# Side-chain replacements in a minibinder against a Sutterellaceae Ig-like domain-containing protein

The target was an Ig-like domain-containing protein from Sutterellaceae.

Target sequence: MTAAAAKPLVVISSRTGNTMILGHAICDAMPGAVLVKPEALPEDLSGFNPILLGFWCDRGMAPEDIQAAAKKLEGKTIGCFATMGGNAETPEALDWMKRTSESLAAAGKNNTLAGTYLCRGRIDPALFERMTAMMGGKVTPEREARRLASETHPDRMDLERGVERFRTIFGVNW

Starting binder sequence: MTEEEQDKAFIKEFAKFAKRFKKFVKENGLDPDSVTKEEVRDFLSRTPTEPLRKEFLNLGLDFDEWLEDIIERLIEVAKE

All structures and binding outcomes described here came from computational prediction rather than measurement.

## The binder's fourth helix and the preceding loop

The first variant introduced D62E and R73K into the starting design, the initial incumbent. Binder D62 had rested against target N87, while R73 had touched G136 and hydrogen-bonded to the M135 backbone. The variant was predicted to bind worse. E62 additionally reached G86 and T90, but K73 merely touched M135, and two backbone hydrogen bonds from binder N58 and G60 disappeared. The lost bonds may have outweighed the added packing.

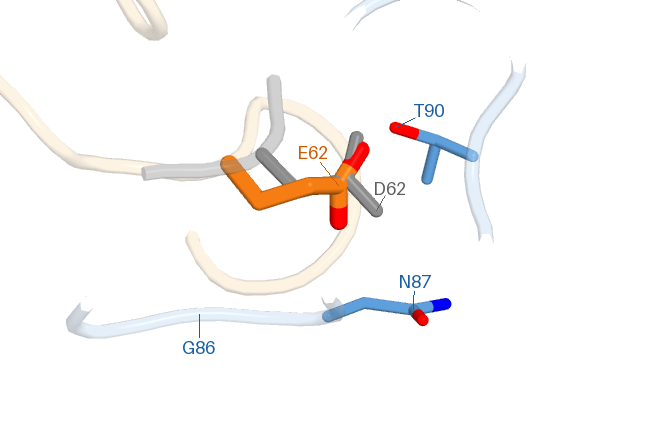
D62E beside target G86, N87 and T90, with the old side chain gray, the new one orange and target residues blue. In every panel, a dashed line is a polar contact in that particular model; the text counts only contacts that most of the models share.

Next came L61I and R73I. Binder L61 had nestled among target G85, I123, L127 and M131, and R73 again gave up its place beside M135 and G136. The pair was computed to be strongly unfavorable. The binder shifted, I61 retained only L127 and M131, and I73 lay against M135, G137 and R143 without hydrogen bonding. Isoleucine's branching near the backbone may have suited the loop poorly, although either replacement could have been responsible.

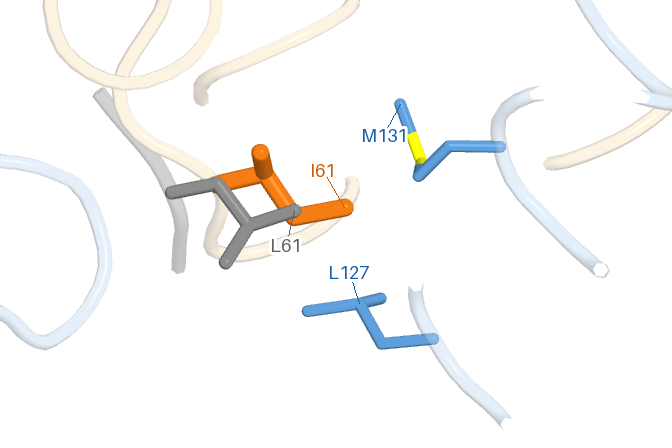
L61I with target L127 and M131, the old binder superimposed on the new pose.

I11L and G60L altered a binder residue touching target M134 and a loop glycine that formed backbone hydrogen bonds with G85 and G86. Together they were predicted to diminish binding sharply. No reliable binding arrangement emerged, so new contacts could not be assigned. Plausibly, the loop needed glycine's small size or flexibility.

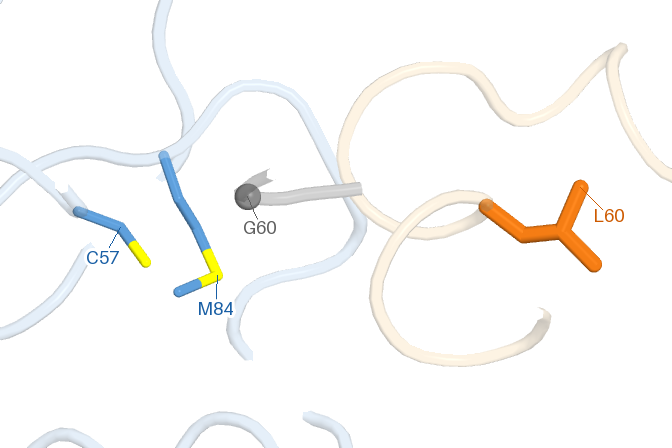
G60L near target C57 and M84, with the variant placed in the earlier design's pose.

The fourth variant combined F14N and D69K. Binder F14 had leaned on target M135, and D69 had formed salt bridges with R143 and R146. Predicted binding was far worse. In a shifted pose, N14 hydrogen-bonded to the M134 backbone, while K69 only grazed M135 and G136. Both a positive charge near two arginines and the loss of a hydrophobic ring were likely liabilities.

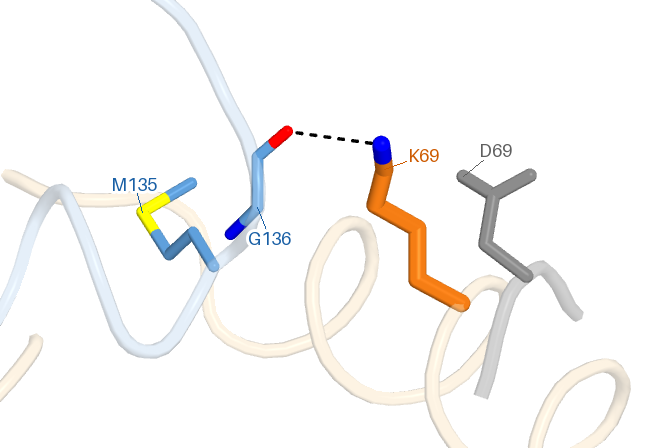
D69K with target M135 and G136, the old binder overlaid on the new pose.

## The first helix and the target's methionines

M1I and F10L were then tested. Binder M1 had contacted target R59 through packing and a backbone hydrogen bond, and F10 had spanned M131, M134 and M135. The combination was predicted to boost binding and became the incumbent. I1 kept only the packing, and L10 touched M131 and M134, while binder D69 and I70 picked up M135. The smaller leucine perhaps let the helices settle differently around the methionines, but neither replacement was tested alone.

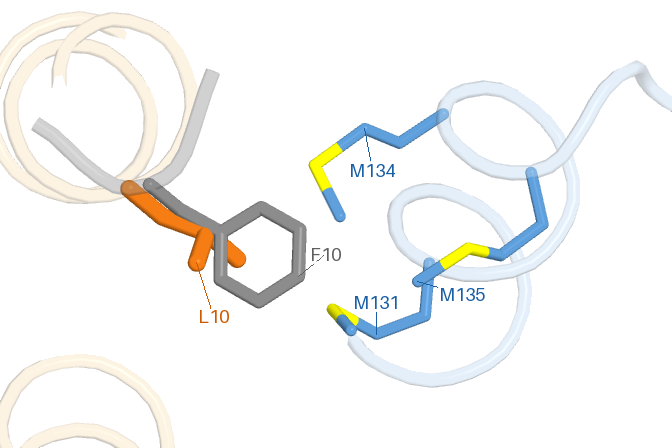
F10L among target M131, M134 and M135.

The following variant carried L10A and E65V. Binder L10 had covered two methionines, while E65 had touched target N87, paired with R120 and hydrogen-bonded to R146 through a backbone contact. This was computed to be unfavorable. The binder moved, leaving A10 on M134 alone and V65 against C57 and M84. Reduced hydrophobic coverage and the missing salt bridge were both plausible costs.

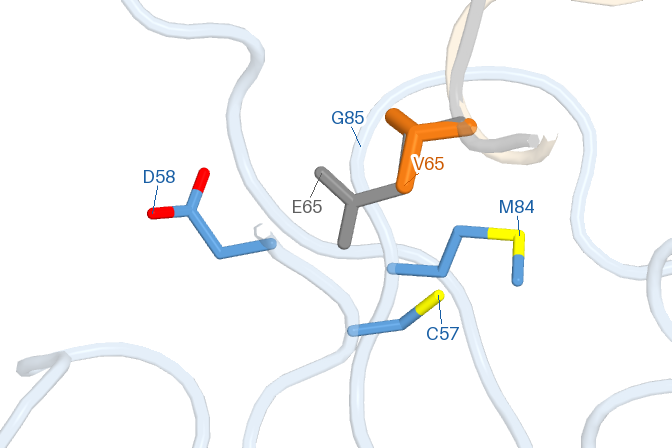
E65V near target C57, D58, M84 and G85, the old binder superimposed on the new pose.

## The end of the third helix

F56L and N58D changed a binder residue lying on target M131 and another whose backbone bonded to the target's R59 and G60. Predicted binding was essentially unchanged, and the incumbent stayed. L56 and D58 preserved those contacts, suggesting that position 56 did not require a ring and that position 58 acted largely through its backbone.

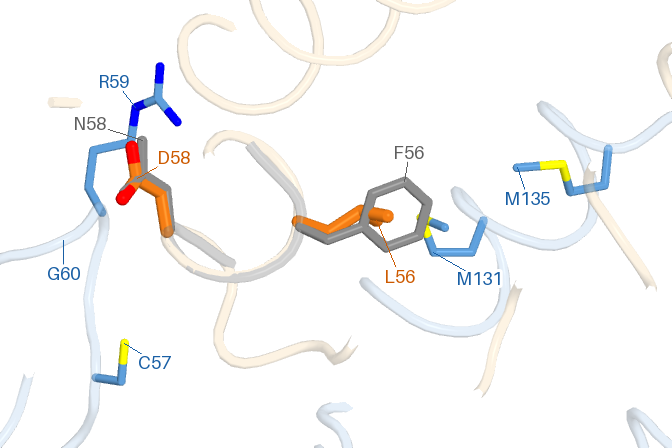
N58D and F56L with target C57, R59, G60, M131 and M135.

G60P was paired with E65Q, altering the binder glycine bonded to target G85 and G86 and the glutamate paired with R120. The variant was predicted to bind much worse. The pose changed, with P60 meeting target R15, W56 and L127, and Q65 touching M84. Proline lacks a backbone NH and glutamine lacks a charge, which probably undermined the two interactions.

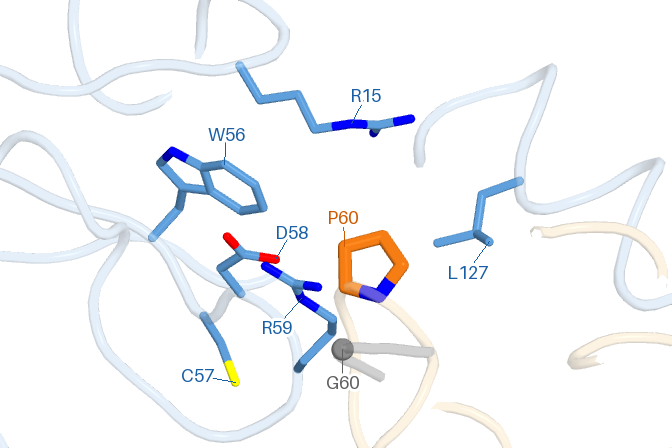
G60P near target R15, W56, C57, D58, R59 and L127, the old binder overlaid on the new pose.

## Around the target's arginines

E3K and E65I replaced two binder glutamates, the salt-bridge partners of target R130 and R120, respectively. The computed effect was highly unfavorable. K3 placed a positive charge close to R130, and I65 settled against G86 and I123. Repulsion probably added to the cost of losing both bridges. Valine, glutamine and isoleucine at position 65 had now all accompanied poorer predictions, consistent with a preference for an acid.

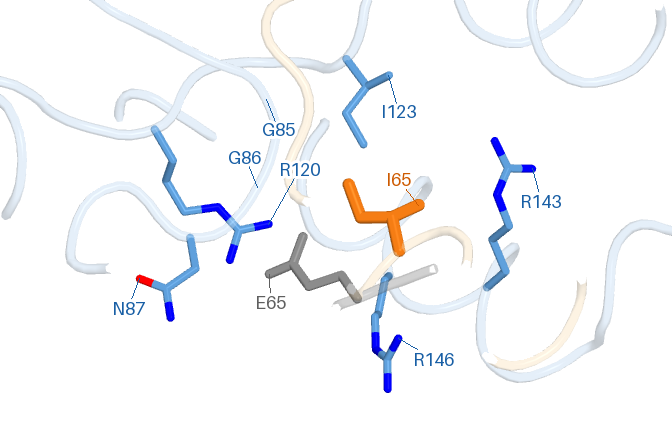
E65I with target G85, G86, N87, R120, I123, R143 and R146.

Another variant introduced L59H and W66D. Binder L59 had touched target L127, and W66 had spread across F128, M131, R143 and R146. This design was predicted to bind better and took over as the incumbent. H59 stayed on L127, while D66 formed a salt bridge with R143. Binder E65 gained a hydrogen bond to the N87 backbone, although D69 lost its bridge to R146. An acid may have complemented this arginine-rich edge better than tryptophan, but the histidine's contribution could not be separated.

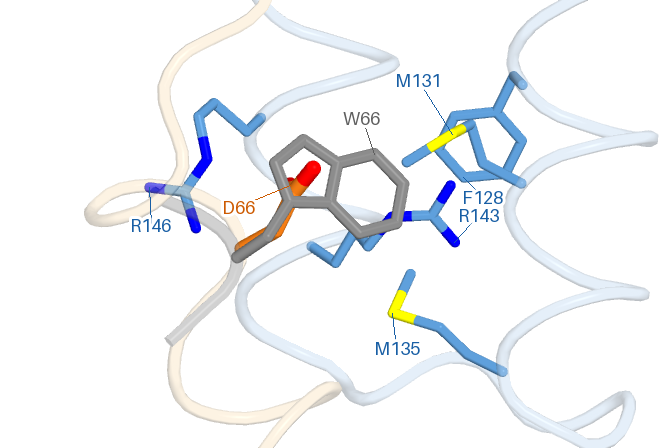
W66D beside target F128, M131, M135, R143 and R146.

## Across the first and third helices

L10V and L57M exchanged the binder leucines that lay on target M131 and M134 and on E92 and A93, respectively. They were predicted to diminish binding greatly. V10 kept both partners, and M57 added M84 and W96, while a few packing contacts shifted elsewhere. The contacts did not explain so large a decline, though valine's weaker preference for helices may have contributed.

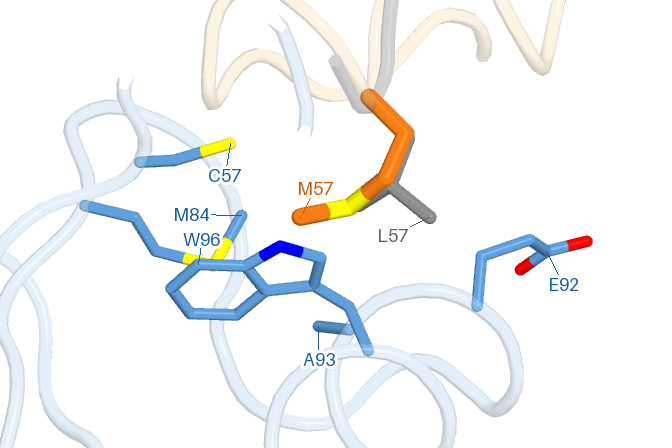
L57M near target C57, M84, E92, A93 and W96.

Q6N was combined with I11L. Binder Q6 had touched target R59 and hydrogen-bonded to R130, while I11 had rested on M134. The result was computed to be unfavorable. N6 retained R59 but lost the hydrogen bond, probably because it was shorter, and L11 still met M134. Since I11L here allowed a defined complex, G60L was the likelier cause of the earlier loss of a reliable pose.

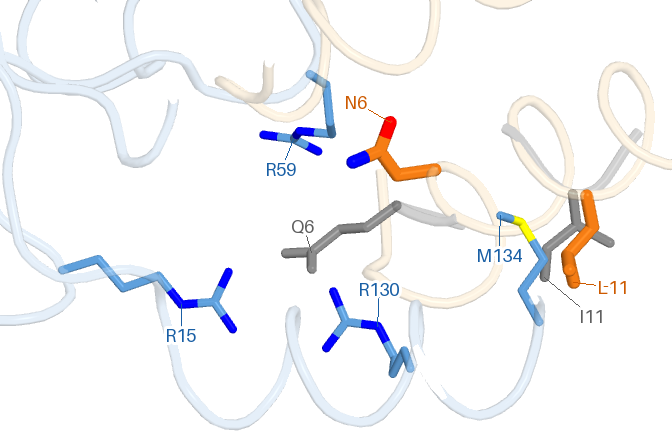
Q6N and I11L with target R15, R59, R130 and M134.

Q6E and L10F revisited the binder glutamine bonded to target R130 and the leucine on M131 and M134. Worse binding was predicted. E6 still touched R59 but hydrogen-bonded to the backbone of target G60 instead of R130. The restored F10 regained M135, while binder F14 lost M134. The larger ring perhaps disturbed neighboring packing, in keeping with the earlier variant containing F10L.

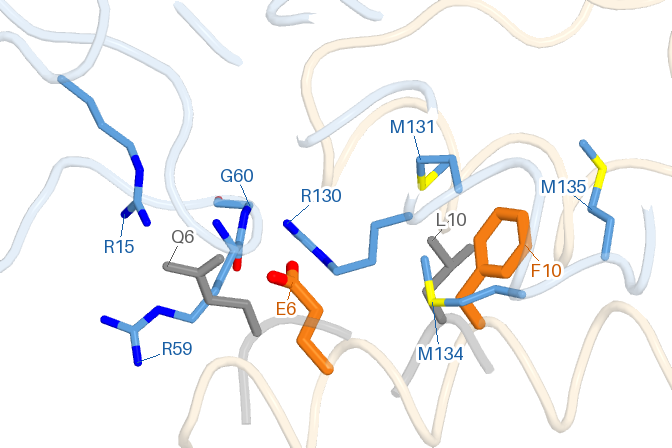
L10F and Q6E with target R15, R59, G60, R130, M131, M134 and M135.

E5Y and D7N involved one binder residue with no consistent target contact and one that formed a salt bridge with target R130. The pair was predicted to diminish binding substantially. Y5 reached R59, but N7 kept only packing against R130, and binder E3 also lost its bridge to that arginine. The new aromatic contact apparently could not offset the loss of both charge pairs.

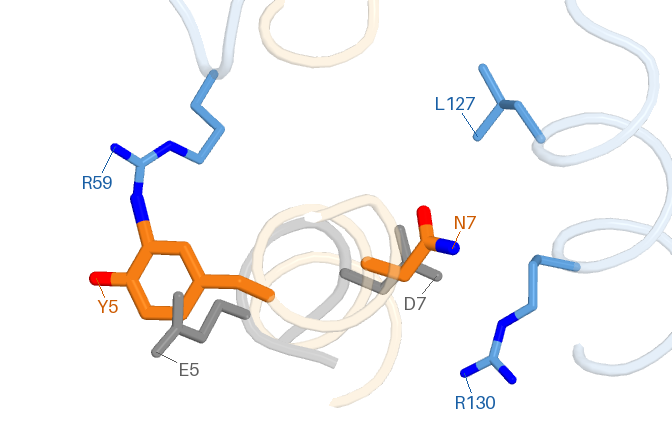
D7N and E5Y near target R59, L127 and R130.

F14V and H59R replaced the binder ring lying across target M134 and M135 and the histidine on L127. This variant was predicted to bind worse than the incumbent. V14 reached only M135, and the binder's new R59 touched L127 and M131, while E3 and D7 no longer packed against R130. Either reduced methionine coverage or added positive charge near R130 might have been responsible.

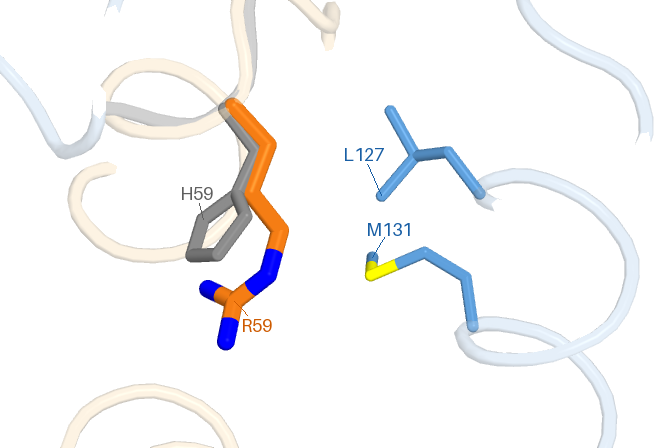
H59R beside target L127 and M131.

## The resulting interface

The best design carried M1I, F10L, L59H and W66D. It was predicted to bind far better than the starting design, with a confidently modelled interface.

Final binder sequence: ITEEEQDKALIKEFAKFAKRFKKFVKENGLDPDSVTKEEVRDFLSRTPTEPLRKEFLNHGLDFDEDLEDIIERLIEVAKE

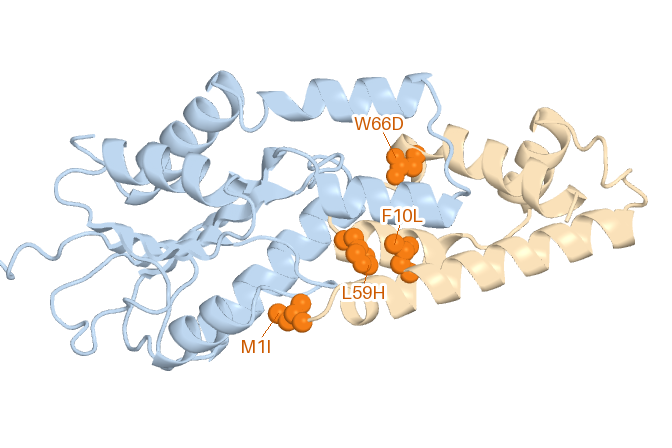
The final complex, with the target pale blue, the binder pale orange and side chains differing from the start shown as orange spheres.

Because replacements came in pairs, preferences at individual positions remained inferences. The predictions favored hydrophobic coverage of target L127, M131, M134 and M135, supplied by binder L10, I11, F14, F56 and L61. Leucine appeared to suit position 10 better than alanine, valine or phenylalanine, and was tolerated at 56. Histidine was accommodated at 59, beside L127. Backbone hydrogen bonds held binder N58 and G60 against the target's loops, with aspartate acceptable at 58 and glycine preferred at 60.

Around this center, the predictions favored acids facing the target's arginines: binder E3 and D7 at R130, E65 at R120, and D66 and D69 near R143. Binder Q6 supplied a further hydrogen bond to R130. The changes to avoid, on these predictions, were neutralizing or reversing those acids, placing leucine or proline at 60, shrinking F14, and replacing R73 beside target M135 and G136. Additional packing alone was no assurance of better predicted binding.